Side-chain swaps in a minibinder for a bacterial HTH-type transcriptional regulator

An aspartate stands out on this bacterial HTH-type transcriptional regulator, a negative charge on a helix face otherwise lined with leucines and alanines. All structures and outcomes here come from computer prediction, and none has been measured at the bench.

Target sequence: MIRLLDFGARTEYAIRALAHLAQRGEGAIVTVKELAEETGISVHFLYTIFDLLTRAGIVRPHRGVQRGFSLTRPADQISFYDILMAIEGPIEKHHCLLDHRAPCRAETPCAAHHLWQALREDAEQALRTVTLDQIATQNPPWLRVLEMLKG

Starting binder, 65 residues in three helices: SLKDKLTTFEEVYIYFYLVMIVQAIDNGNFVMAQFLIDHFMERNGMTEEEFRKLYLLVRDDYKNQ

That aspartate, target Asp122, meets the binder's first and second helices, while the second and third reach target Arg144 and Met148. Every swap is in the binder, and each mutant is compared with the baseline, the best design up to that point.

1. What does Asp38→Asn/Arg52→Asn do to the starting design? Prediction: binding is reduced. Binder Asp38 forms a salt bridge with target Arg144, and binder Arg52 lies against target Met148. Asparagine lacks the charge of one and the reach of the other, so either loss could matter, but the mutant cannot be placed reliably on the target. The start remains the baseline.

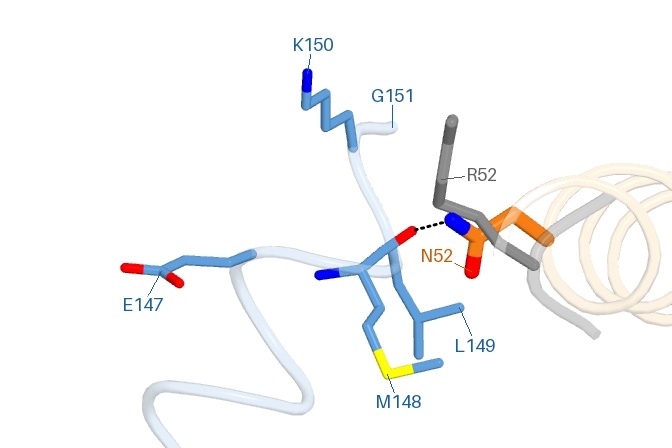
Arg52→Asn beside target Glu147 to Gly151, with the old side chain gray, the new one orange and target residues blue. These views use one predicted model apiece and draw its polar contacts as dashes; some don't hold up in repeat predictions, and the text doesn't count them.

2. How does Tyr13→Phe/Gln34→Asp fare? Prediction: affinity is much higher. Binder Phe13 keeps the ring's contacts with target Leu115, Ala118, Leu119 and Asp122, while the hydrogen bond to Asp122 passes to binder Tyr17. Binder Asp34 still touches target Pro141 and adds a salt bridge to Arg144, and binder Leu56 now reaches target Gly151. Either swap may be responsible, and both are carried forward.

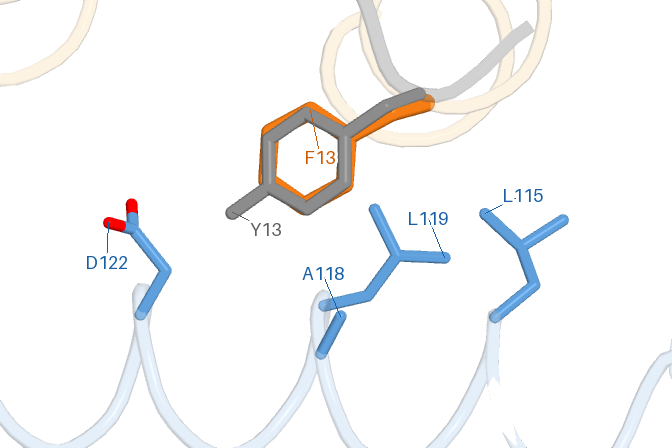
Tyr13→Phe among target Leu115, Ala118, Leu119 and Asp122.

3. What follows from Phe9→Met/Met20→Val? Prediction: binding is greatly reduced. In the baseline, binder Phe9 rests on target Leu115, and binder Met20 spans target Leu4, Leu5 and Leu119. Valine may be too short for that span, or methionine a poor substitute for the ring. With no dependable model of the complex, the cause stays open.

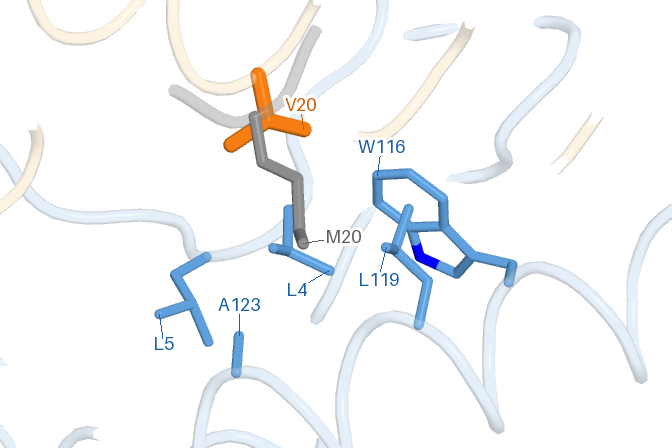
Met20→Val near target Leu4, Leu5 and Leu119.

4. Does Phe16→Ile/Glu48→Val make a difference? Prediction: affinity is far lower. Binder Phe16 sits among target Ile2, Leu4, Leu97, Leu98 and Leu119, and binder Glu48, on the third helix, pairs with target Arg144. The mutant gives up both a ring and a charge, and its placement is too uncertain to show which matters.

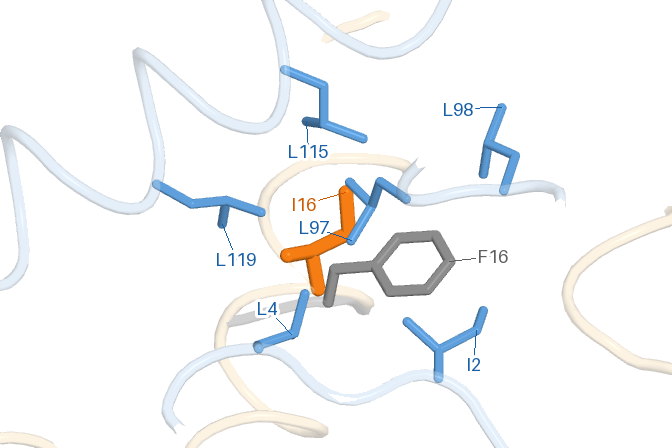
Phe16→Ile, laid onto the earlier design's pose, with target Ile2, Leu4, Leu97, Leu98 and Leu119.

5. What about Ile37→Trp/Tyr62→Gly? Prediction: binding is sharply reduced. Binder Ile37 touches target Met148, while binder Tyr62 lies on target Met1 and hydrogen-bonds to the backbone of Ile2. No trustworthy arrangement emerges for the mutant. Tryptophan could crowd its site, and glycine both removes a contacting side chain and tends to loosen helices.

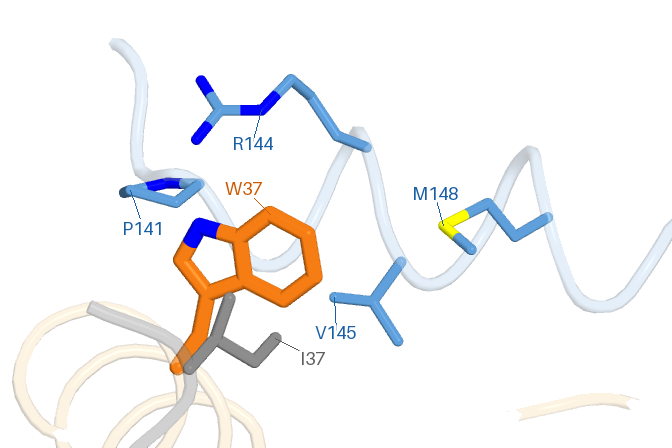
Ile37→Trp beside target Pro141, Arg144, Val145 and Met148.

6. How does the first helix respond to Phe16→Gln/Met20→Phe? Prediction: affinity is much lower. Both original side chains share a hydrophobic patch that includes target Leu4 and Leu119. Glutamine would bring a polar amide there, and phenylalanine a rigid ring in place of a flexible chain. Either might fit poorly, though the mutant's contacts cannot be read reliably.

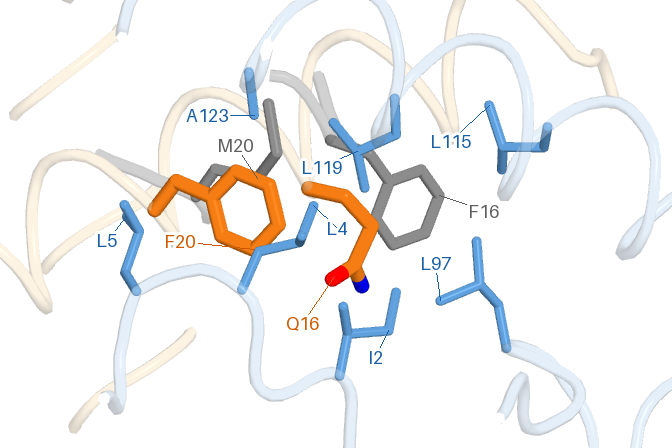
Phe16→Gln/Met20→Phe with target Leu4, Leu5, Leu97 and Leu119.

7. What is the effect of Val19→Phe/Val31→Arg? Prediction: binding is strongly reduced. Binder Val19 touches target Leu4. Binder Val31 makes a backbone hydrogen bond with target Glu12 and nestles against Ile15, Phe80 and Ile135. A charge in that largely nonpolar pocket may be costly, as may extra bulk at binder position 19, but the model settles on no convincing complex.

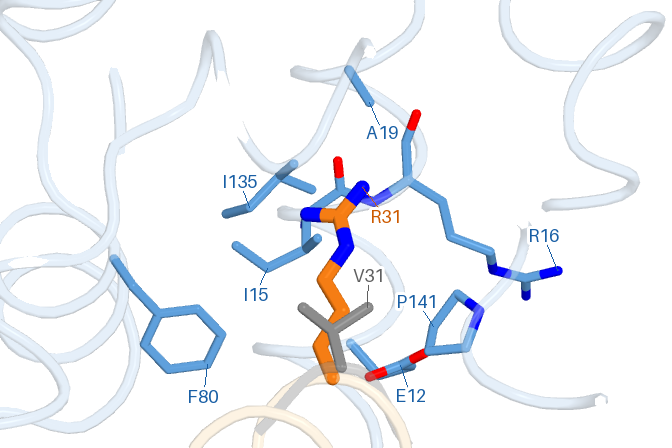
Val31→Arg, superimposed on the earlier design's pose, with target Glu12, Ile15, Phe80 and Ile135.

8. Where does Val31→Tyr/His39→Asn lead? Prediction: affinity is far lower. Binder His39 hydrogen-bonds to target Asp122 and leans on Ala126, contacts that the shorter asparagine may miss. Tyrosine meanwhile enlarges the side chain facing target Ile15 and Phe80. The mutant's position is uncertain, and this pair alone cannot assign the blame.

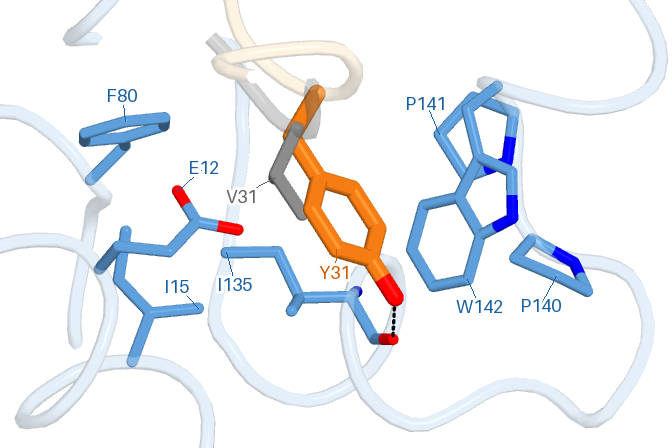
Val31→Tyr near target Glu12, Ile15, Phe80, Ile135 and Pro141.

9. What happens with Phe16→Leu/Leu36→Met? Prediction: binding is greatly reduced. Binder Phe16 occupies the target's leucine-rich patch, and binder Leu36 fits against target Ala123 and Leu127. Both replacements remain hydrophobic, which suggests a problem of shape, although there is no reliable structure to locate it.

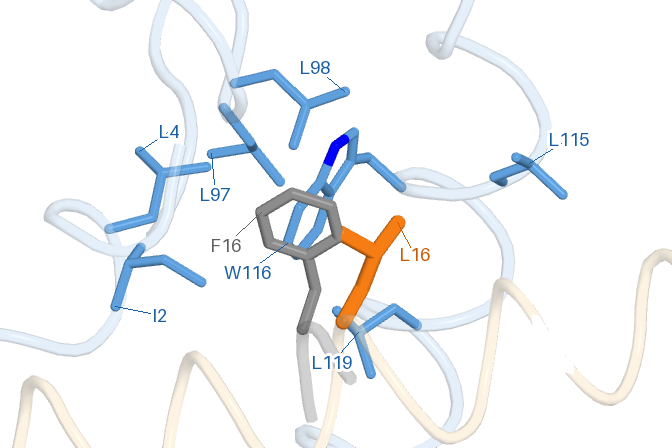
Phe16→Leu among target Leu4, Leu97, Leu98 and Leu119.

10. How does Ile25→His/Phe35→Ser compare? Prediction: affinity is much lower. Binder Ile25 meets target Val145 and Leu149, and binder Phe35 meets target Val130, Ile135 and Gln138. More polar side chains probably cover these mostly nonpolar surfaces poorly, and the mutant finds no well-defined placement. The baseline is still mutant 2.

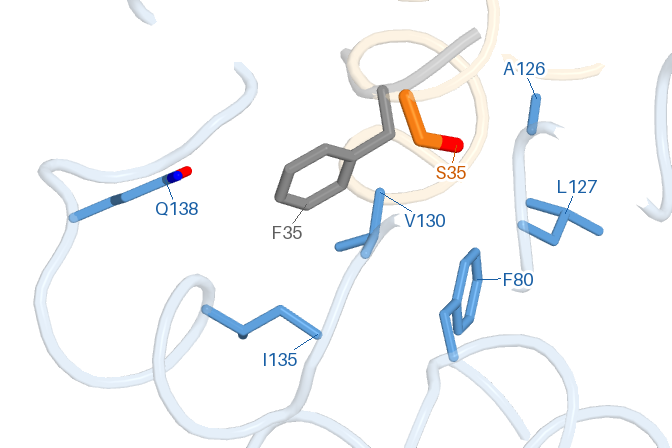
Phe35→Ser with target Phe80, Val130, Ile135 and Gln138.

11. What comes of Tyr17→His/Val19→Glu? Prediction: binding is heavily reduced. Binder His17 keeps its contact with target Leu119 but loses the tyrosine's packing and hydrogen bond with Asp122. Binder Glu19 makes no lasting contact, whereas valine rests on target Leu4, a poor partner for a carboxylate. Both losses plausibly contribute, and neither swap is kept.

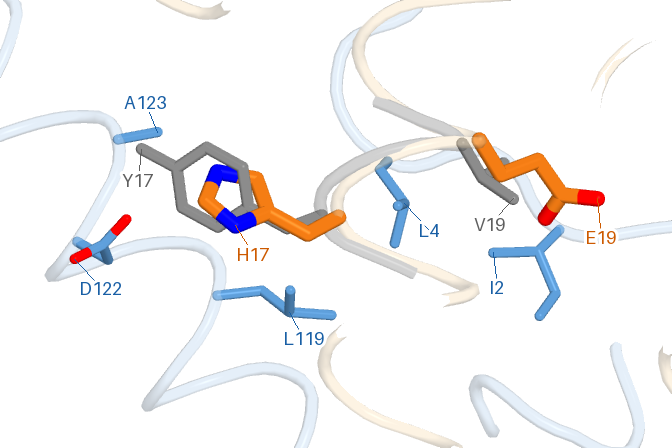
Tyr17→His/Val19→Glu beside target Leu4, Leu119 and Asp122.

12. What does Phe13→Tyr do alone? Prediction: affinity is lower. The ring touches the same target residues and its hydroxyl again bonds to target Asp122, but binder Tyr17 loses its own bond to that aspartate. This single swap shows that phenylalanine, which stays, is favored here, perhaps because the two tyrosines compete for one partner.

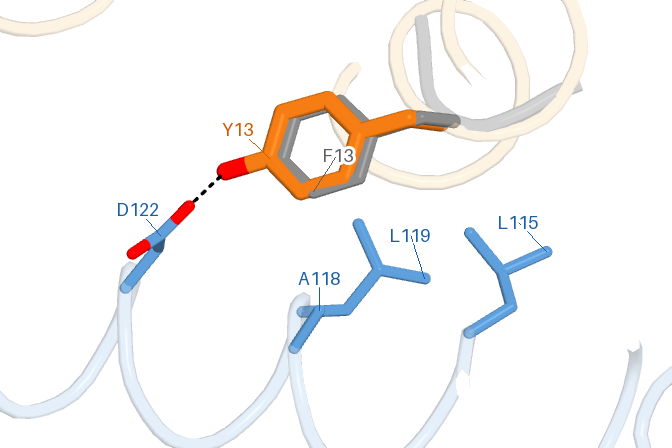
Phe13→Tyr against target Leu115, Ala118, Leu119 and Asp122.

13. How does Val12→Lys/Val31→Tyr turn out? Prediction: binding is improved. Binder Lys12 touches target Leu115, as valine does. Binder Tyr31 retains the old contacts and extends to target Arg16 and Pro141, while several packing contacts shift elsewhere. The ring may fill its pocket more fully, though neither swap is isolated. Its acceptance here points to His39→Asn as the likelier problem in mutant 8. Both swaps join the baseline.

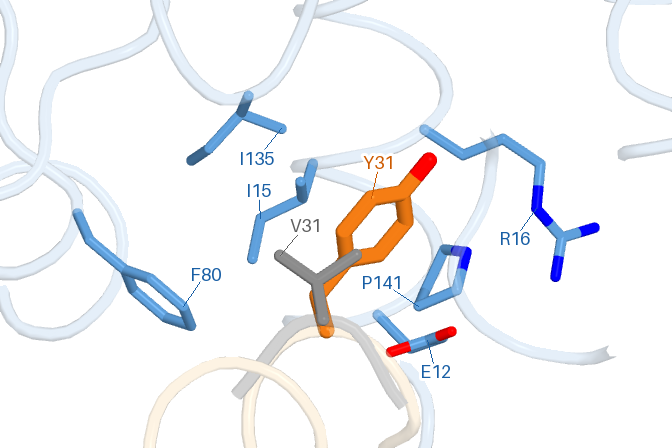
Val31→Tyr with target Glu12, Ile15, Arg16, Phe80, Ile135 and Pro141.

14. What is the result of His39→Trp? Prediction: affinity is far lower. Binder His39 bonds to target Asp122 while sitting against Ala126. The larger indole probably cannot fit that space and keep the bond, although the mutant yields no credible complex to inspect. Histidine stays.

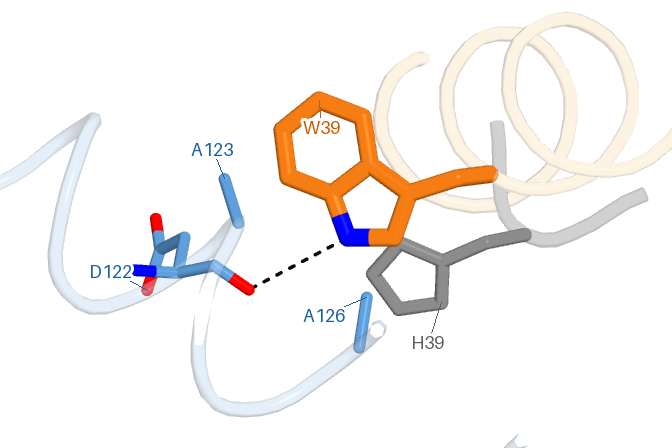
His39→Trp next to target Asp122, Ala123 and Ala126.

15. Does Phe16→Ser/Asp34→Ser alter the picture? Prediction: binding is essentially unchanged. Binder Ser16 gives up target Leu4, Leu97, Leu98 and Leu115 and only grazes Trp116. Binder Ser34 loses the salt bridge and just brushes target Pro141 and Arg144. Binder Phe13, Tyr17 and Ala24 gain contacts with target Trp116, Leu4 and Phe7, respectively, which may compensate. Other contacts disappear, however, so the result is not fully explained. The baseline stands.

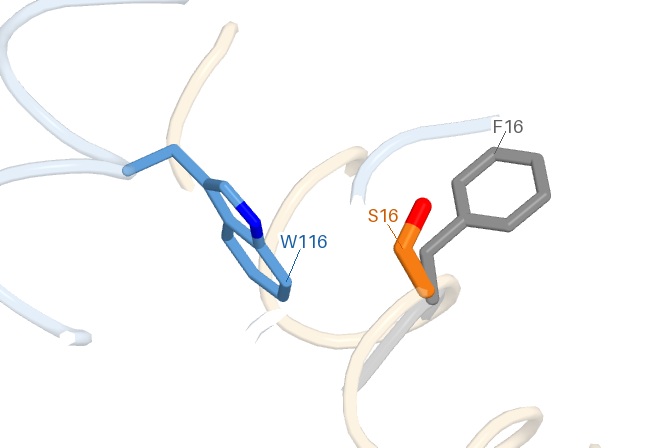
Phe16→Ser near target Trp116, with the old binder laid onto the new pose.

16. What does Phe35→Ile bring? Prediction: affinity is much higher. Binder Ile35 touches target Phe80, Ala126, Leu127 and Val130, just as the ring does, so its partners alone do not explain the gain. The smaller, branched side chain may let the second helix settle better. Nearby, binder Asp34 gains a backbone hydrogen bond with target Arg144, and binder Ile25 shifts from target Val145 to Met148. The swap is kept.

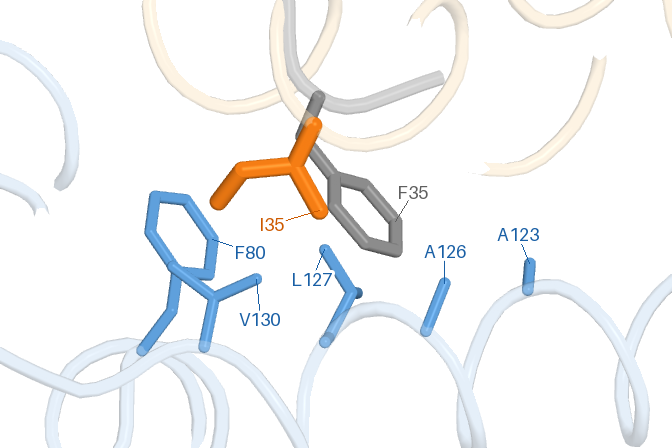
Phe35→Ile among target Phe80, Ala126, Leu127 and Val130.

The best design overall is mutant 16, which carries Val12→Lys/Tyr13→Phe/Val31→Tyr/Gln34→Asp/Phe35→Ile. Its predicted affinity is much higher than that of the start, and its interface is modelled with confidence.

Final sequence: SLKDKLTTFEEKFIYFYLVMIVQAIDNGNFYMADILIDHFMERNGMTEEEFRKLYLLVRDDYKNQ

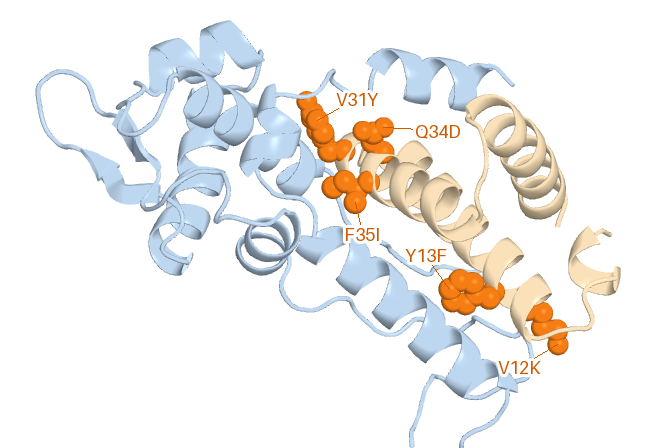
The whole final complex, with the target pale blue, the binder pale orange and side chains that differ from the start as orange spheres.

What does this target want from a binder? Around target Asp122, the predictions favor hydrogen bonds from binder Tyr17 and His39, accompanied by a salt bridge from binder Arg43. Binder position 13 does better as phenylalanine than as tyrosine, and binder Phe9, Val19 and Met20 give the target's nearby leucines a nonpolar cover. Binder Phe16 is less clear: predicted binding is greatly reduced in three pairs that replace it, yet unchanged in the serine pair on a later baseline.

On the binder's second helix, the predictions favor isoleucine over phenylalanine at 35, beside Leu36, and accept valine or tyrosine at 31. Acidic binder residues 34, 38 and 48 surround target Arg144, though none is tested alone and the bridge from 34 appears dispensable in one pairing.

The clearest things to avoid in the binder are tryptophan at 39 and a hydroxyl on the ring at 13. On the weaker evidence of paired swaps, the predictions also disfavor glutamate or a ring at 19, arginine at 31, polar side chains at 25 and 35, shorter ones at 17 and 39, and replacement of Met20.